User: The target is nucleoid-associated protein NCTC10166_00348 from Mycoplasmatota, possibly one domain of it.

Target sequence: MNIQELMKQAKKMQKELSKKQDDLKEKEFTFSKQGIDIVMYGDRQIKSLTINPVLIDPEDKETLEDLIIITINEALKELDKKHDELLPKGV

Starting nanobody, numbered sequentially along the chain: DVQLVESGGGLVQPGGSLRLSCAASESIISGYTMAWYRQGPGEQRELVAVINKSGRPRYADSVKGRFTISRDNAKNMVYLLMSNLRPEDTAVYYCNRIAGEPWGQGTQVTVSS

Backbone model:
Amino acid sequence: MNIQELMKQAKKMQKELSKKQDDLKEKEFTFSKQGIDIVMYGDRQIKSLTINPVLIDPEDKETLEDLIIITINEALKELDKKHDELLPKGV
Amino acid sequence: DVQLVESGGGLVQPGGSLRLSCAASESIISGYTMAWYRQGPGEQRELVAVINKSGRPRYADSVKGRFTISRDNAKNMVYLLMSNLRPEDTAVYYCNRIAGEPWGQGTQVTVSS
Repeated sequence: MNIQELMKQAKKMQKELSKKQDDLKEKEFTFSKQGIDIVMYGDRQIKSLTINPVLIDPEDKETLEDLIIITINEALKELDKKHDELLPKGV
Repeated sequence: DVQLVESGGGLVQPGGSLRLSCAASESIISGYTMAWYRQGPGEQRELVAVINKSGRPRYADSVKGRFTISRDNAKNMVYLLMSNLRPEDTAVYYCNRIAGEPWGQGTQVTVSS
């Protein structure tokens, strides 16, 4: 196998990985936590946030803030795992 | 881990009343907003009522004026007094802290003539 053929194979593999990463970035994922629903794209952009009205309390903002933070952080951890799963082992 | 035990469910006629109880195995509830949820047949679990750390309640529109949530932090108890019950209130009722896991087994409430 000559150097040109090795370079063609490496470019093909990198193109395939890049396509998988681009596909992942556009996928939608739903994360829910007891009255909070978040839809995120794989690139970590938030598409939507839905809050159960029972959680909306001007005199208890802390509970809502904490629940939103927990839900977002868990979603980001799950997305990190999905991105890591695309990587070759041993990198 | 904290276990939550719901009780007080049963069969009741429309217009009747029940008082549900939620017992926690540890003195954990005093620092949290506590909630009651319900799950009807084939439905997702829905939030029914919450009570914040200072004892102020909030209710879903479907139960407002009929249900009363309360807490007794010294006893590690949360209660749901249900009045003027309707057939659509039929569900398994669960208590938990907001964002809490695991769930208890719940208590069945059946409103039927």

All structures and binding effects here are computed, not measured.

The first trial is R56T, in the binder's CDR2. Arg56 has no dependable contacts, since the starting design cannot be placed reliably on the target. What happens?

Expert: The change is predicted to strengthen binding, and this design becomes the incumbent. It settles into a defined position, with Thr56 hydrogen bonding to Glu59 in an acidic target loop. Arginine might seem the natural partner for that loop, but a short hydroxyl side chain probably fits the space better.

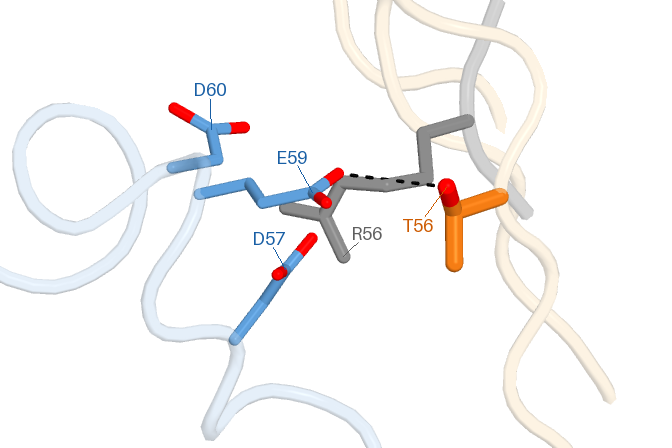
R56T is shown near target Asp57, Glu59 and Asp60, with the old side chain gray, the new one orange and target residues blue. Here and below, any dashes link polar atoms that lie close in one sampled model; some don't hold up in repeat predictions, and the text doesn't count them.

User: What about R58S/Y59W/R97A? Binder Arg58 lies against target Val54, Ile56 and Asp57 and hydrogen bonds to the Ile56 backbone. Binder Tyr59 grazes Val54, and Arg97 in CDR3 has no regular partner.

Expert: This variant scores far below the incumbent and has no reliable placement. Losing Arg58 is the likeliest cause, since serine can cover little of the same surface, but the changes are not separated.

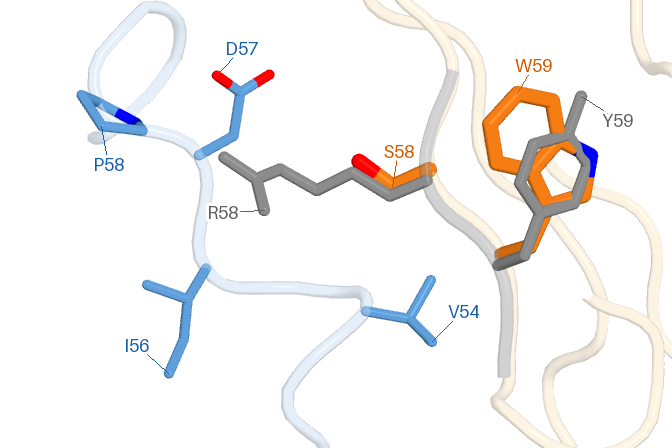
R58S and Y59W are shown with target Val54, Ile56, Asp57 and Pro58.

User: Next is S54D/I98K/E101D. Binder Ser54 brushes target Glu59. In CDR3, Ile98 rests on target Leu55, Thr63 and Leu67, while Glu101 forms a salt bridge with target Lys33.

Expert: The calculation strongly disfavors it, and the binding geometry becomes uncertain. Each change could contribute: Asp54 brings negative charge toward a glutamate, Lys98 puts a charge on a largely hydrophobic patch, and Asp101 has less reach.

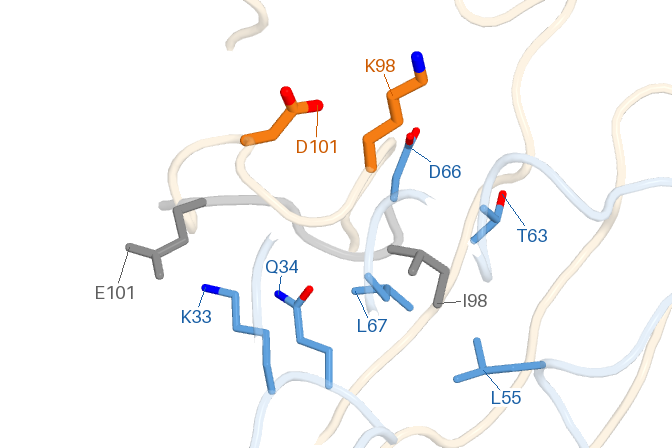
I98K and E101D appear among target Lys33, Gln34, Leu55, Thr63, Asp66 and Leu67.

User: And T33Y/Y59K/E101W? Thr33 in CDR1 hydrogen bonds to target Asp60, binder Tyr59 skims Val54, and Glu101 pairs with target Lys33.

Expert: It comes out behind in the prediction, without a dependable docking position. Tyrosine may be too large for the threonine's place, and tryptophan cannot form the salt bridge, though neither can be blamed individually.

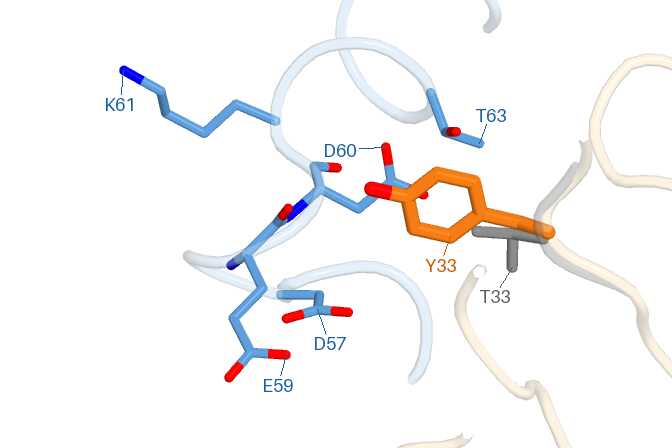
T33Y is shown with the variant laid onto the earlier design's pose, near target Asp57, Glu59, Asp60, Lys61 and Thr63.

User: How does S54T fare alone, given that binder Ser54 only brushes target Glu59?

Expert: It scores about level with the incumbent and is not kept. Thr54 makes a hydrogen bond to Glu59, but the gain may be small because an exposed glutamate already bonds well with water.

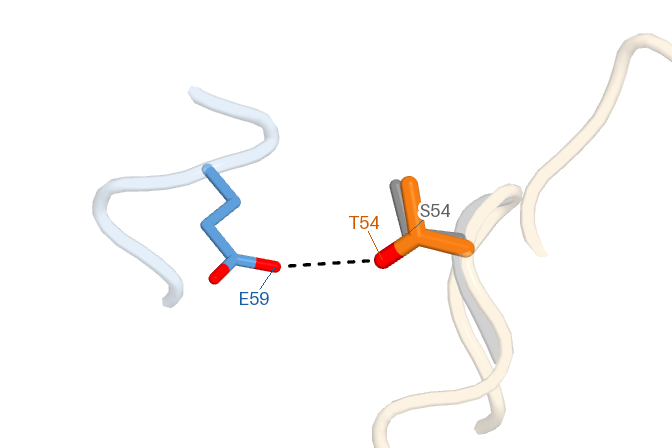
S54T is shown beside target Glu59.

User: Then S54R/T56R? Binder Ser54 lightly contacts target Glu59, and Thr56 hydrogen bonds to it.

Expert: The pair is predicted to weaken binding, and no clear pose emerges. Restoring Arg56 undoes the first trial, which may be explanation enough. Adding positive charge near this acidic loop does not appear to replace a well-placed hydroxyl.

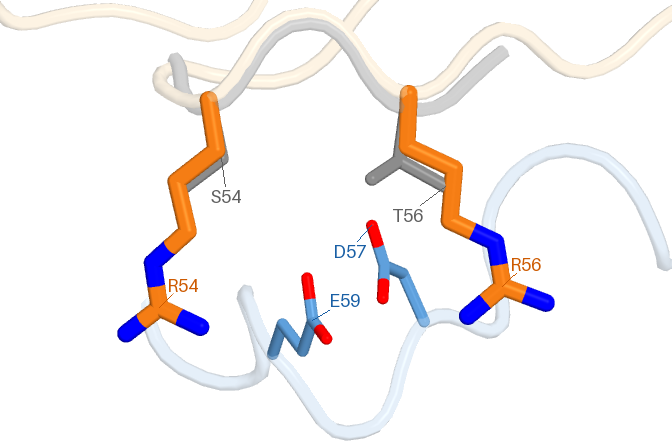
T56R and S54R are shown with target Asp57 and Glu59.

User: What does T56I/R58Q/I98V do? Binder Thr56 bonds to target Glu59, Arg58 lies along Val54, Ile56 and Asp57, and Ile98 covers Leu55, Thr63 and Leu67.

Expert: It falls behind in the prediction and cannot be placed with confidence. Isoleucine branches like threonine but lacks the hydroxyl that bonds to Glu59. The shorter Gln58 and Val98 could also give up contact.

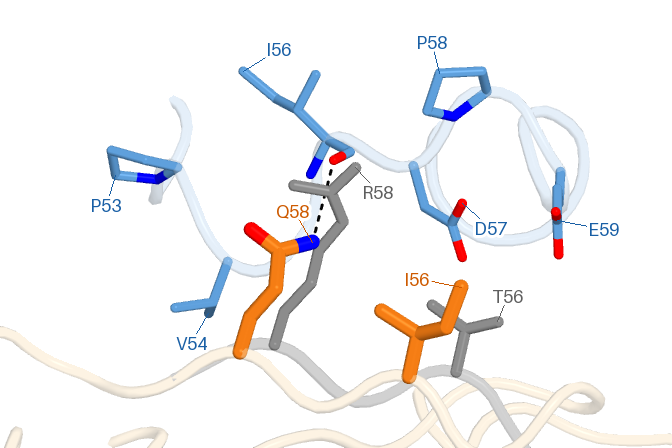
R58Q and T56I appear beside the target stretch from Pro53 to Glu59.

User: Consider N52H/R58Y. The binder's Asn52, in CDR2, hydrogen bonds to target Asp57 and Glu59, while Arg58 bonds to the target's Ile56 backbone and leans on that loop.

Expert: The calculation disfavors this pair, leaving the pose unresolved. Both rings can form hydrogen bonds, but they may not put their donors where the amide and guanidinium did.

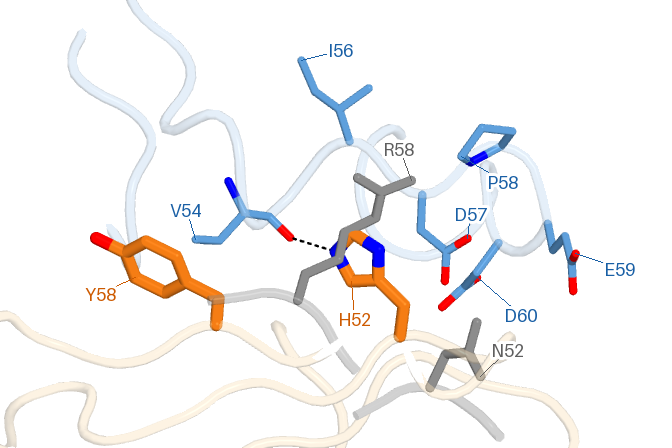
N52H and R58Y are shown with target Val54 and Ile56 through Asp60.

User: What if the only change is R58V, replacing the arginine that lies on target Val54, Ile56 and Asp57 and bonds to the Ile56 backbone?

Expert: Predicted binding weakens sharply, and the defined pose is lost. Here position 58 alone is responsible. Valine offers hydrophobic surface but no side-chain hydrogen bond, which suggests that reaching the target backbone matters.

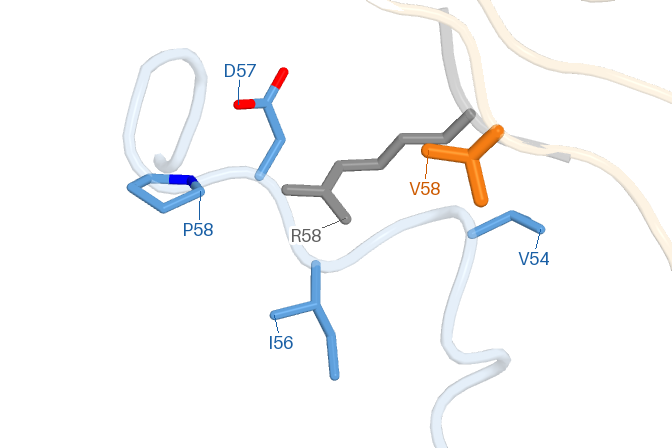
R58V is shown against target Val54, Ile56, Asp57 and Pro58.

User: How about Y59H/R97W? Binder Tyr59 grazes target Val54, and Arg97 has no consistent contact.

Expert: The prediction is essentially unchanged, so the incumbent stays. His59 still grazes Val54, and Trp97 just reaches target Gln34. Binder Leu47 gains contact with the target's Asn52, and Arg58 forms a salt bridge with Asp57, without net benefit. Both changed positions seem peripheral.

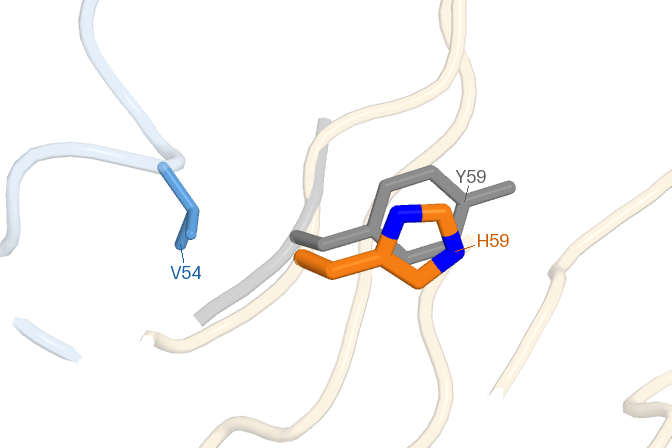
Y59H is shown next to target Val54.

User: Next is S54T/R58N/A99R. Binder Ser54 brushes target Glu59, Arg58 holds the Ile56 backbone and its neighbors, and Ala99 in CDR3 bonds through its backbone to target Gln34.

Expert: This scores far above the incumbent and replaces it, carrying all three changes forward. Thr54 bonds to Glu59. Asn58 rests on target Val54 and hydrogen bonds to the backbone of Pro53 and Val54. Arg99 keeps the Gln34 bond and reaches a target helix, lying against Thr63 and Asp66, with a hydrogen bond to the former and a salt bridge to the latter.

Elsewhere, binder Tyr37 and Asn96 gain hydrogen bonds to Gln34, and Leu47 meets the target's Asn52. Ile98 loses Leu55, and the Glu101 bridge to Lys33 disappears.

S54T was neutral alone, so the gain probably involves Arg99, Asn58 or the combination. Asparagine may supply the backbone bonding that valine could not, though glutamine, serine and tyrosine appeared only in losing combinations.

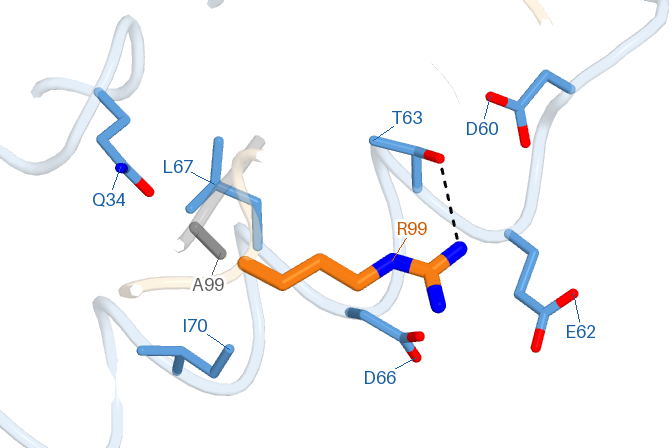
A99R is shown with target Gln34, Asp60, Glu62, Thr63, Asp66, Leu67 and Ile70.

User: And S30G/G31K, in CDR1? Neither Ser30 nor Gly31 has a steady contact with the target.

Expert: The pair is favored by the calculation and becomes the incumbent. The new residues make no steady contact either. Binder Ile98 regains target Leu55 but leaves Gln34 and Leu67, while Arg99 reaches Ile70 and loses its backbone bond to Gln34. The contacts do not explain the gain; altered loop shape or long-range attraction between lysine and the acidic surface are possibilities.

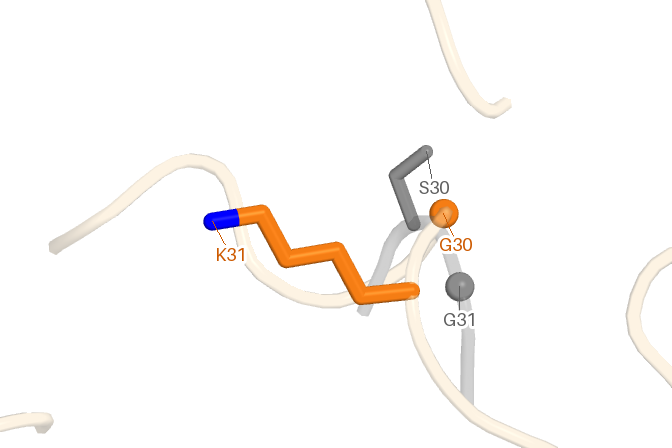
S30G and G31K are shown, with no target residue close enough to be drawn.

User: What about T33A/N52D? Binder Thr33 bonds to target Asp60, and binder Asn52 to Asp57 and Glu59.

Expert: It comes out far behind in the prediction, with no trustworthy placement. Both changes remove hydrogen-bond donors facing the acidic loop, and Asp52 probably adds repulsion.

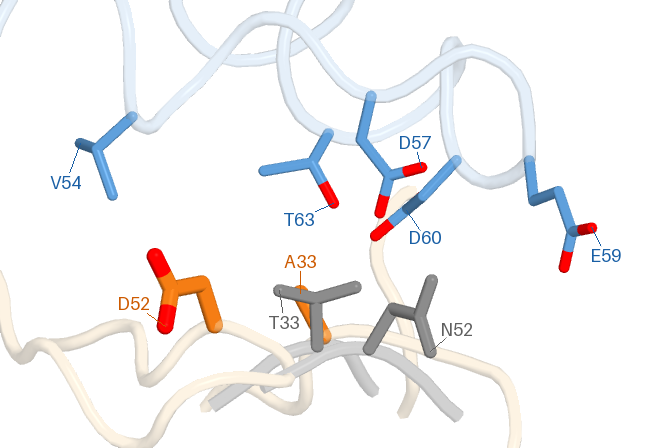
T33A and N52D appear with target Val54, Asp57, Glu59, Asp60 and Thr63.

User: Then T56I/G100L? Binder Thr56 bonds to target Glu59, and the backbone of Gly100 in CDR3 bonds to target Gln34.

Expert: A large weakening of binding is predicted, and the pose is no longer defined. Ile56 again removes the hydroxyl, while leucine may crowd Gln34 or hinder a backbone shape that glycine allows.

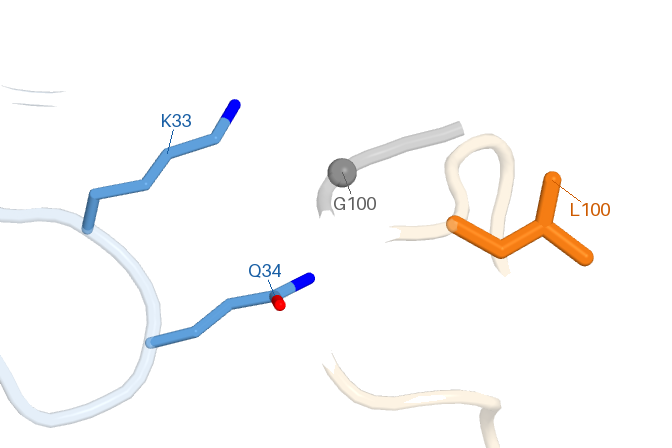
G100L is shown beside target Lys33 and Gln34.

User: How does N52L/Y59F/I98V do? Binder Asn52 bonds to target Asp57 and Glu59, Tyr59 skims Val54, and Ile98 sits on Leu55 and Thr63.

Expert: It scores well below the incumbent and finds no settled position. Leu52 is the leading suspect, placing a nonpolar group against carboxylates, although Val98 may also fill its space less well.

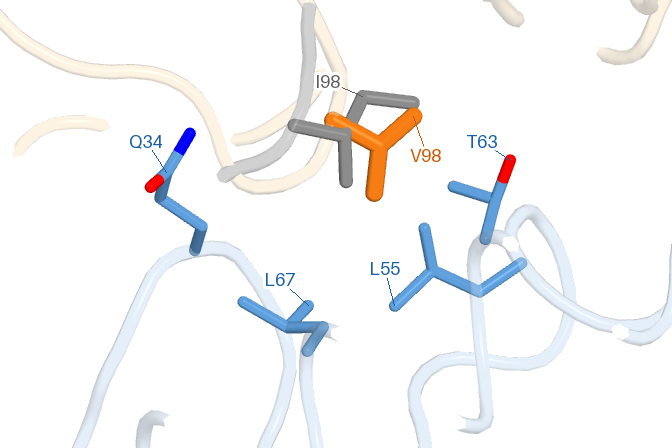
I98V is shown with the variant laid onto the earlier design's pose, near target Gln34, Leu55, Thr63 and Leu67.

User: What of T54I/N96Y/R99F? Binder Thr54 bonds to target Glu59 and Asn96 to Gln34. Arg99 lies along Thr63, Asp66 and Ile70, forming a salt bridge with Asp66.

Expert: The calculation heavily disfavors it and gives no reliable arrangement. Ile54 cannot make the hydrogen bond, Phe99 cannot make the salt bridge, and Tyr96 may crowd Gln34. Their separate costs are unknown.

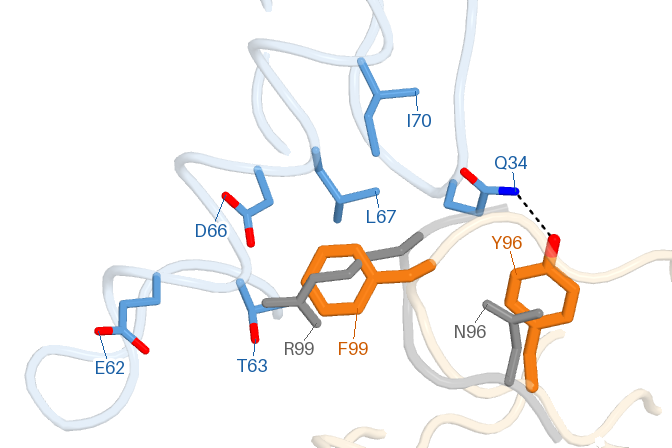
R99F and N96Y appear with target Gln34, Glu62, Thr63, Asp66, Leu67 and Ile70.

User: And T33G alone, at the binder threonine that bonds to target Asp60?

Expert: It is predicted to weaken binding greatly. The binder shifts, and Gly33 only grazes target Thr63. Binder Tyr37 loses its hold on Gln34, and binder Asn52 loses its bond to Glu59. Thr33 therefore seems to help position the wider interface, through its hydrogen bond, by steadying its own backbone, or both.

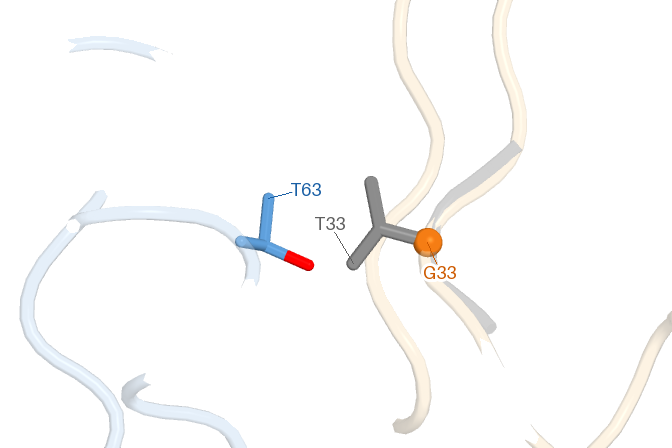
T33G is shown near target Thr63, with the old binder laid onto the new pose.

User: Which design is best overall, and what does this target want?

Expert: The best carries S30G/G31K/S54T/T56's parent change R56T/R58N/A99R. It scores far above the start, with a confidently predicted interface.

Its sequence is: DVQLVESGGGLVQPGGSLRLSCAASESIIGKYTMAWYRQGPGEQRELVAVINKTGTPNYADSVKGRFTISRDNAKNMVYLLMSNLRPEDTAVYYCNRIRGEPWGQGTQVTVSS

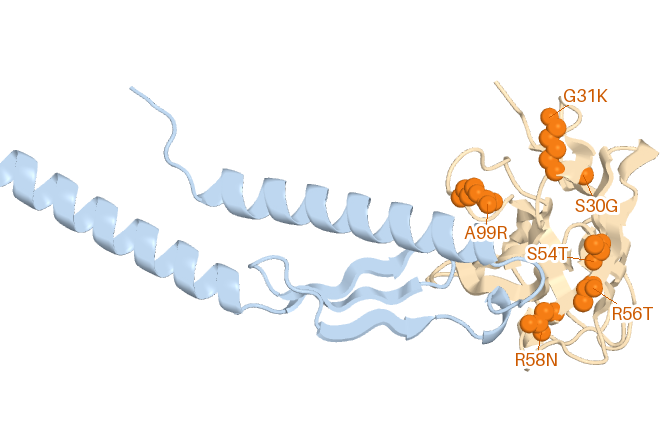
The whole final complex is shown with the target pale blue, the binder pale orange and side chains that differ from the start as orange spheres.

The predictions favor compact hydrogen-bond donors against the target's acidic loop: binder Thr33 for Asp60, Asn52 for Asp57 and Glu59, and Thr54 and Thr56 for Glu59. Position 58 appears to need a side chain that reaches the target backbone, as asparagine and arginine do. Single changes support the importance of positions 33, 56 and 58; evidence for the other key positions comes from combinations and contacts.

Beside that loop, the favored design covers target Val54 and Leu55 with hydrophobic residues: framework Leu47 meets both, Val50 meets Val54, and Ile98 meets Leu55. Arg99 runs along the target helix and pairs with Asp66. Binder Tyr37, Asn96, Trp103 and the Gly100 backbone surround target Gln34. Gly30 and Lys31 are favored together for unclear reasons, while positions 59 and 97 tolerate some variation.

The predictions argue against removing the donors, placing acidic or nonpolar side chains against the acidic loop, or crowding Gln34. Positive charge is not a general answer either: arginine features in the favored design at position 99, where it reaches Asp66, but is disfavored at position 56, where threonine bonds to Glu59.